Designing a minibinder against a Leuconostoc universal stress protein

The target was a universal stress protein from Leuconostoc, or possibly one domain of it.

Target sequence: MAYKNILVAIDGSDVSNVLIKKAVEFAPQAHLDILTVVDTRSGGYFGTVVMNDDIIYQMEQDAEKVINKAYEYAKSLGHDNTDVHVRFGSPKQVIAREFPKDHNSDLIVVGKTGLSPLQRVMAGTVPAFVIQVADMDVLVMR

The site combined a helix bearing K21, K22, E25 and F26, a strand running from V138 to M141, nearby I131, and the N-terminal residues M1 to Y3.

The starting binder had 70 residues: MIKRKYKSPSGKRYTLYVSFRDGLVHGKLKEDEGEDVAEFNSPLPDEDSEEEILKAAKRFIRRLELEEIQ

Predicted starting complex, target first:
Amino acid sequence: MAYKNILVAIDGSDVSNVLIKKAVEFAPQAHLDILTVVDTRSGGYFGTVVMNDDIIYQMEQDAEKVINKAYEYAKSLGHDNTDVHVRFGSPKQVIAREFPKDHNSDLIVVGKTGLSPLQRVMAGTVPAFVIQVADMDVLVMR
Amino acid sequence: MIKRKYKSPSGKRYTLYVSFRDGLVHGKLKEDEGEDVAEFNSPLPDEDSEEEILKAAKRFIRRLELEEIQ
């Protein structure tokens, strides 16, 4: 049985369109949930960002731009069965556990990199964590 | 190690390499005429026999809607 509900987790980097294109290529009949997670539990790079209402609003606006571009790209590939989502919280937990449970995802698609080099000192932790803890198949693109 | 060749509906050709590691069925799907590499990991809930690993790999491939070629 083909994949039915695919979570494509993006961050707006150059890889985001590659993830969408491959999901459409490998599972053209699937419903795509394209997700970006705004990490509100870090203060930016090691807490140097002041988290006030203006900063939070800008983060939300930036996330909306990311998912809107992703939606338009999926439409340009002819894939209309697509929803887009912004979530706030821990990227690891939302991508690996919370979103797939709420949306019955049977495939999670992530990029191998897509965080800043400083956040990658946390061991490229989002893709590795998703592979180790997710209950469904995980596809990692480079 | 399992090695198989596949074609997407768009006609792109892929080579799949399947192995088992860290409690997961690991697949590496390399586009033959490009640089793209897709790596998948499929959980094996309570079985690590060679037979069950092969079944999991075949199940994954059928879900990607790829056509096996020679």

All structures were modelled, and every statement about binding is a prediction drawn from those models, not a measurement. The binder's fourth strand paired with the target strand, while its helix lay against target Y3 and F26. Each mutant was compared with the parent sequence, meaning the best design up to that point.

Substituting F to E at position 60 greatly weakened predicted binding. Binder F60, in the helix, had rested against target Y3, and the mutant could not be placed reliably on the target. A carboxylate probably suited this spot poorly, with an aromatic ring and acidic target D137 nearby.

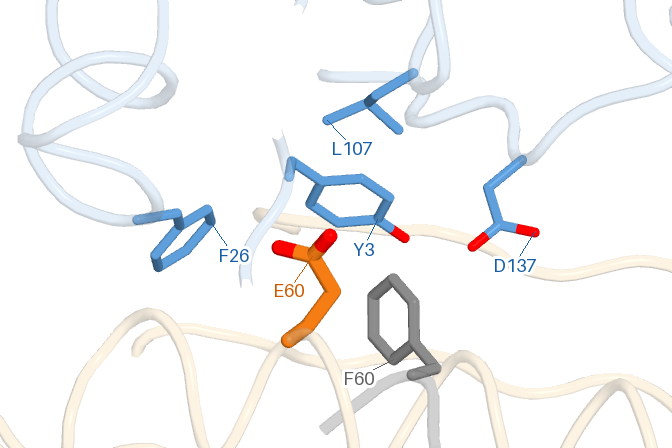
F to E at position 60, overlaid on the parent's pose near target Y3, F26, L107 and D137, with the old side chain gray, the new one orange and target residues blue. Each close-up shows one of several predicted models, with close polar atoms joined by dashes; only those that persist from model to model count as bonds in the text.

With S to Q at position 8, L to I at position 29 and L to F at position 64, much of the predicted affinity was lost. Binder S8 had hydrogen-bonded to target E25, L29 had touched target F26, and L64 had contacted both Y3 and F26. No dependable pose emerged. Crowding around F26 was plausible, but no single substitution could be blamed.

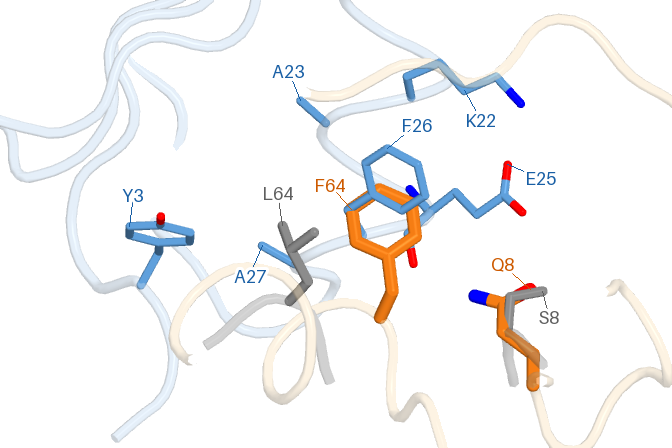
L to F at position 64 and S to Q at position 8, overlaid on the parent's pose near target Y3, K22, E25 and F26.

The mutant with N to Y at position 41 was computed to bind better. This fourth-strand residue kept its backbone hydrogen bond to target V138 and its contact with I131, and now reached V140 too. The ring probably covered these aliphatic side chains more fully than a small amide could. Although binder V37 lost a backbone bond to target R142, this became the parent sequence.

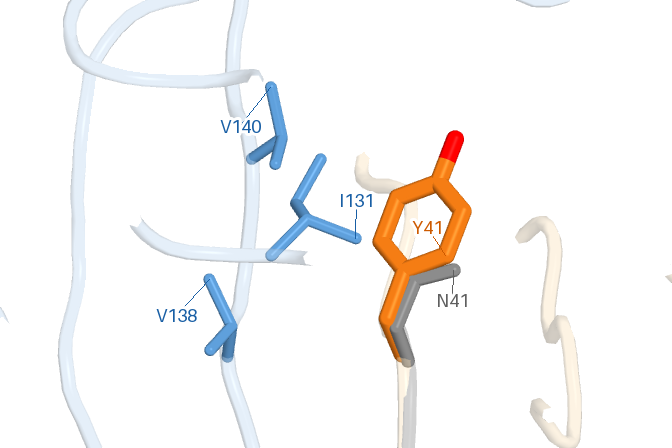
N to Y at position 41, with target I131, V138 and V140.

Given Y to N at position 14 and E to D at position 31, the complex was expected to be less stable. Binder Y14 had hydrogen-bonded to target K22 and E25 and leaned on F26, while E31 had formed a salt bridge with K22. Neither replacement held a contact, probably because both were too short to reach the target helix from the binder's sheet.

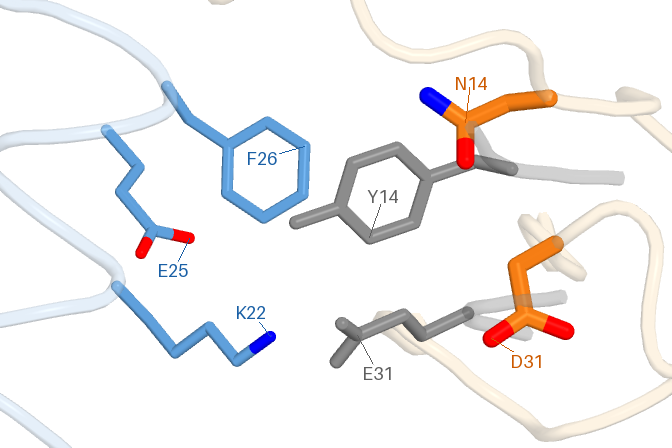
Y to N at position 14 and E to D at position 31, with target K22, E25 and F26.

The consequence of P to L at position 9 was weaker predicted binding. The loop proline had made no lasting contact, and leucine only grazed target P28. Contacts were gained elsewhere, so they did not explain the result; proline may have helped to shape the turn.

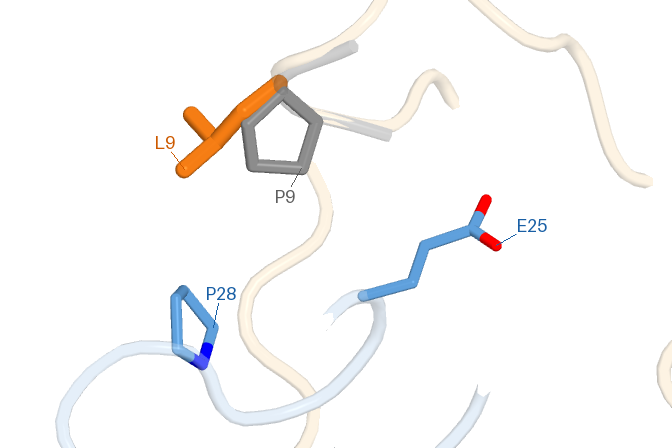
P to L at position 9, with target E25 and P28.

After Y to F at position 41 and R to H at position 63, predicted affinity fell sharply. Binder F41 kept the tyrosine's contacts. R63 had hydrogen-bonded to the backbone of target M1, lain against Y3 and formed a salt bridge with D106, whereas histidine touched only F26. Losing the long, charged side chain was the likelier cause, though it was not tested alone.

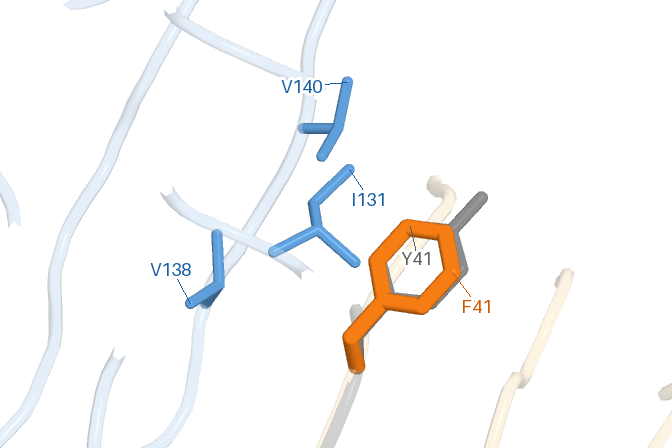
Y to F at position 41, with target I131, V138 and V140.

Changing S to K at position 10 was predicted to be detrimental. The loop serine had brushed target E25, and lysine formed no lasting contact despite its complementary charge. So small a change in contacts left the cause unclear.

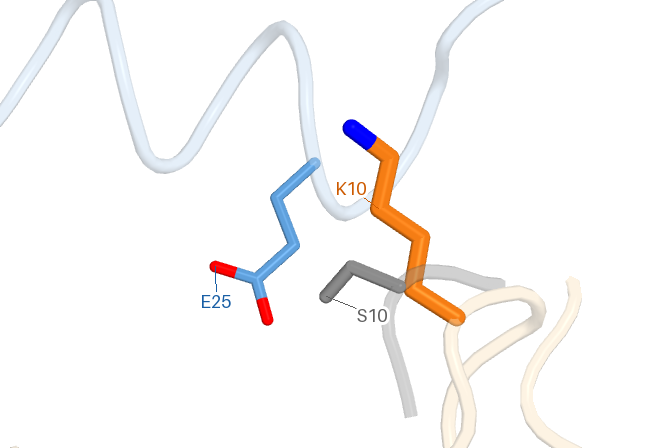
S to K at position 10, with target E25.

With E to P at position 47 and E to N at position 65, the modelled complex was more stable. Binder residue 47 stayed off the target. Residue 65, just past the helix, traded contact with target A2 for a backbone hydrogen bond to F26 and packing against F26 and P28. Removing a charge may have eased that approach, or proline may have stiffened its own loop. Both substitutions entered the parent sequence.

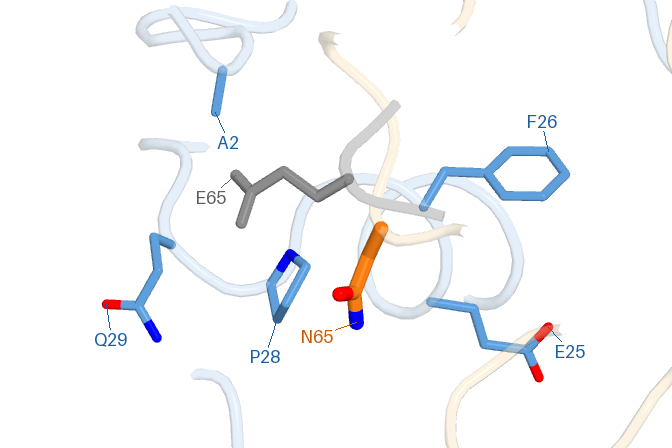
E to N at position 65, with target A2, E25, F26, P28 and Q29.

Substituting D to V at position 36 weakened predicted binding severely. The loop aspartate had lain against target K22 and formed a salt bridge with it. Valine did neither, and binder Y14 also lost its hydrogen bond to K22, suggesting that the acid helped hold this lysine in place.

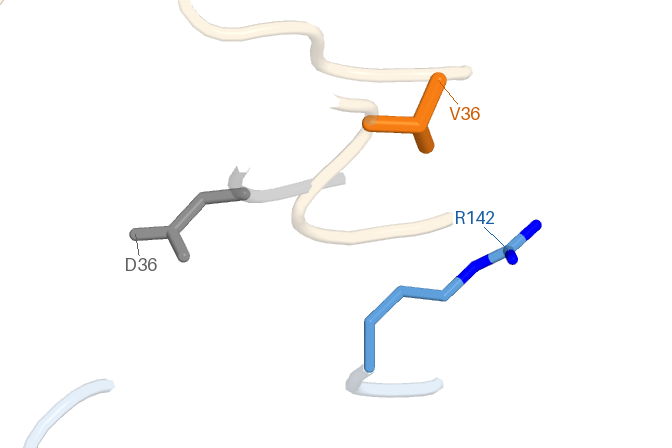
D to V at position 36 near target R142, with the parent binder overlaid on the mutant's pose.

As a result of D to S at position 36, predicted affinity was lost, though less than with valine. Serine only skimmed target K22 and M141, while binder E31 formed a salt bridge with K22, perhaps in partial compensation. Polarity alone apparently could not replace the negative charge.

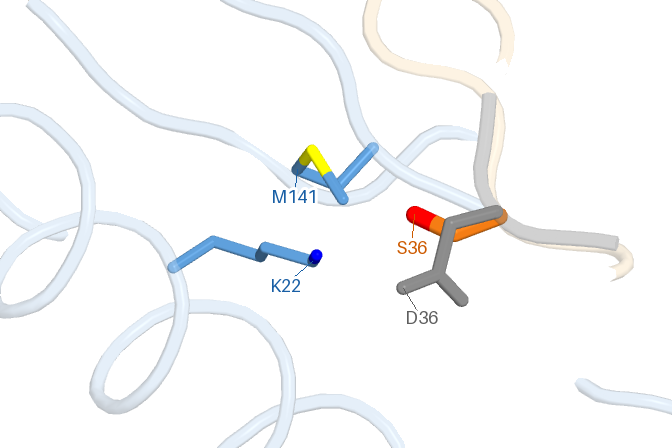
D to S at position 36, with target K22 and M141.

The mutant with L to N at position 64 was judged strongly detrimental to predicted binding. The helix leucine had spanned target Y3 and F26, but asparagine met only F26. Binder K12 also lost its salt bridge to target E25. An amide was probably a poor filler for the space between two aromatic rings.

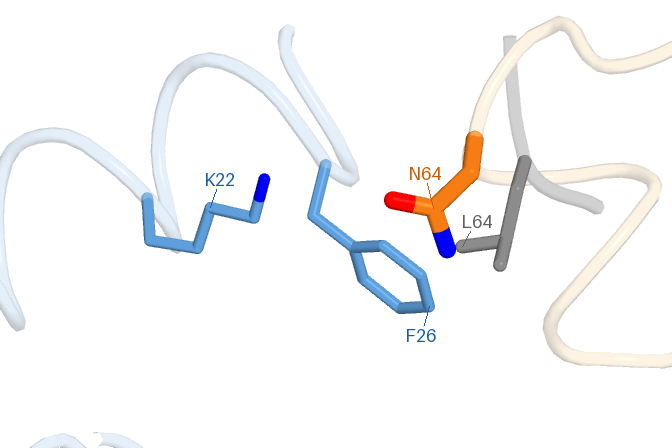
L to N at position 64 near target K22 and F26, with the parent binder overlaid on the mutant's pose.

Given N to Y at position 65, the complex was expected to be far less stable. Tyrosine kept the backbone bond to target F26 and the contact with P28, but no longer packed against F26. The ring may have been too bulky here, although the contacts hardly accounted for so large a drop.

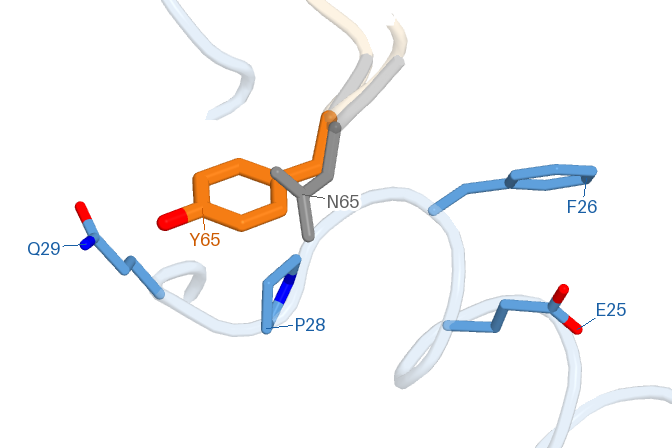
N to Y at position 65, with target E25, F26, P28 and Q29.

The consequence of Y to I at position 41 was much weaker predicted binding. Isoleucine made only marginal contact with target I131 and lost both the V140 contact and the backbone bond to V138. Neighboring binder F40 also came away from target F26 and L139. Since even asparagine had kept that bond, shape seemed to matter beyond hydrophobicity, and the branched side chain may have disturbed the strand pairing.

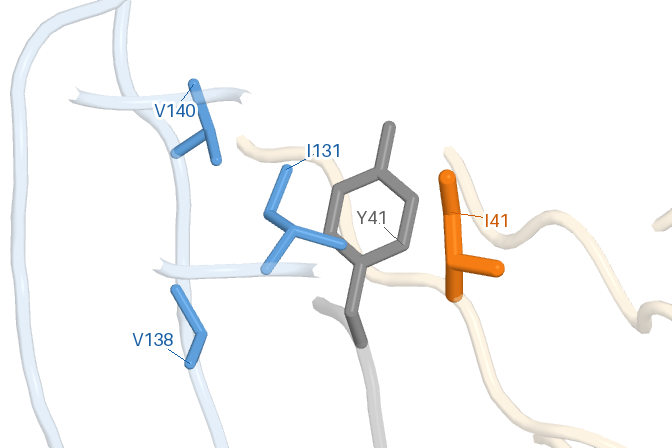
Y to I at position 41, with target I131, V138 and V140.

With K to I at position 7, P to K at position 43 and F to V at position 60, predicted affinity was gained. At the end of the fourth strand, binder residue 43 exchanged contact with target M136 for hydrogen bonds to the backbone of Q132 and A134. Lysine suits the exposed carbonyls at a helix end, which offered a possible but unisolated explanation. Residue 7 remained off the target, and V60 touched target Y3 and D137 only lightly, as F60 had in the parent. All three were carried forward.

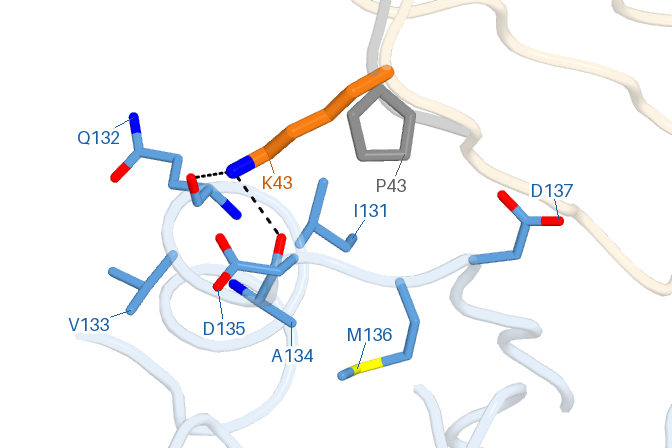
P to K at position 43, with target residues I131 through D137.

The combination of E to Q at position 39, F to L at position 40 and K to S at position 43 was predicted to be detrimental. Binder Q39 kept the backbone bond to target V140 but lost the salt bridges to K112 and R142, and S43 lost the bonds to Q132 and A134. L40 sat more firmly against target L139, apparently too little to offset those polar losses.

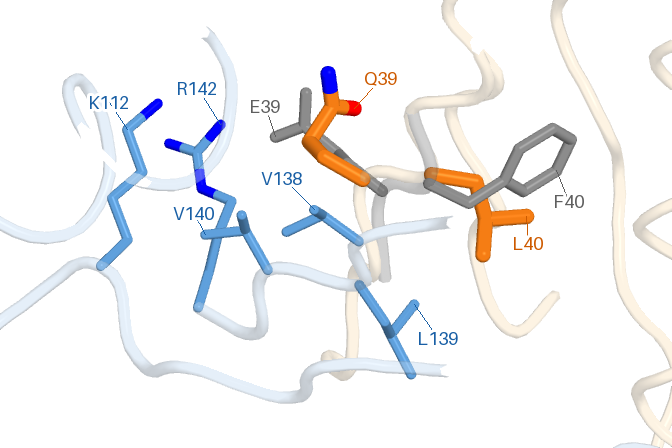
E to Q at position 39 and F to L at position 40, with target K112, V138, L139, V140 and R142.

With R to S at position 63 and L to I at position 66, the modelled complex was less stable. Serine gave up the arginine's contacts with target M1, Y3 and D106 and bonded to the F26 backbone instead. Binder residue 66 lost its packing against F26. Either loss could have contributed.

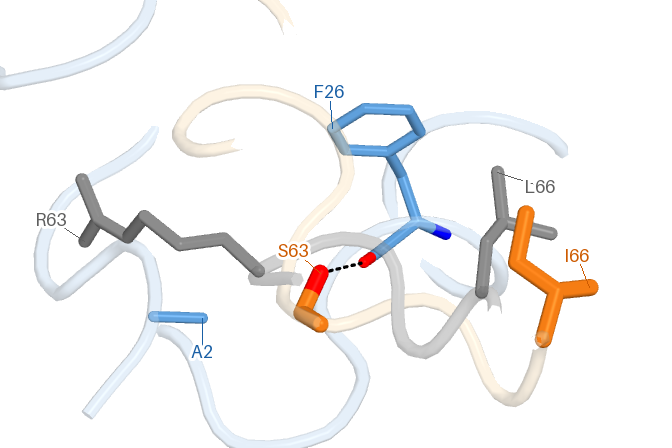
R to S at position 63 and L to I at position 66 near target A2 and F26, with the parent binder overlaid on the mutant's pose.

Substituting K to S at position 12, A to L at position 38 and Y to F at position 41 roughly preserved predicted binding. Binder S12 lost the salt bridge to target E25 but also escaped the like charges of K21 and K22. L38 packed against target K22, F26, L139 and M141, where alanine had made only faint contacts, and F41 matched the tyrosine's contacts. Gains and losses may have cancelled, and the parent sequence was retained.

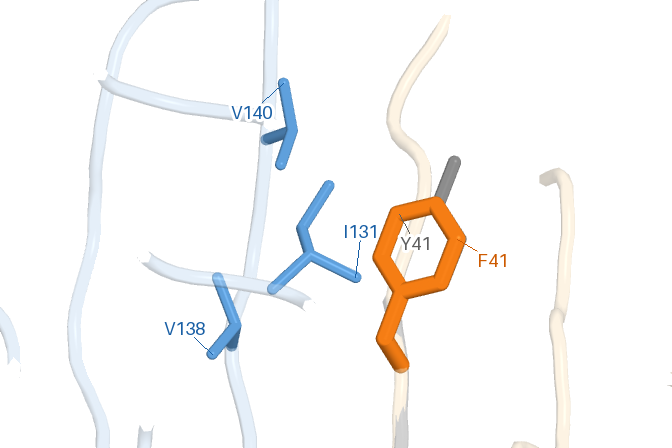
Y to F at position 41, with target I131, V138 and V140.

The best design therefore carried I7, Y41, K43, P47, V60 and N65. It had a confidently modelled interface and was predicted to bind far better than the starting binder.

Final sequence: MIKRKYISPSGKRYTLYVSFRDGLVHGKLKEDEGEDVAEFYSKLPDPDSEEEILKAAKRVIRRLNLEEIQ

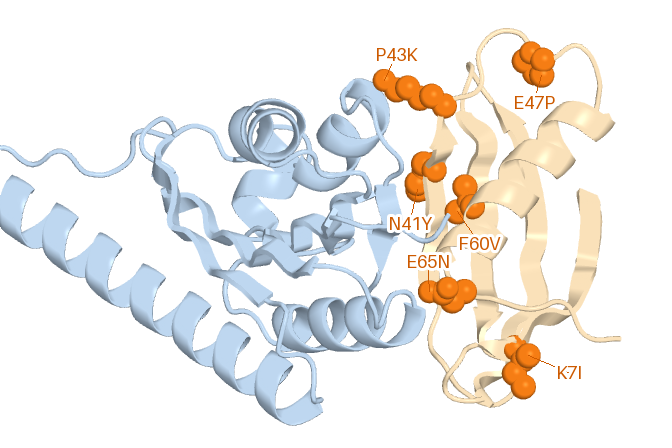
The whole final complex, with the target pale blue, the binder pale orange and side chains that differ from the start as orange spheres.

Overall, the predictions favored a binder strand paired with target V138 and V140, with an aromatic residue at position 41 covering I131 and V140. Tyrosine had the direct support, while phenylalanine made the same contacts. They also favored an acid at binder position 36 for target K22, leucine at 64 between target Y3 and F26, and asparagine at 65 beside F26.

Mutants with several substitutions gave less direct support to binder Y14 against the target helix, E39 beside target K112 and R142, K43 at the backbone of Q132 and A134, R63 reaching M1, Y3 and D106, and L66 on F26. The models disfavored glutamate at binder position 60, uncharged replacements at 36, isoleucine at 41, a polar amide at 64 and a bulky ring at 65, as well as leucine at 9 and lysine at 10 in the first loop.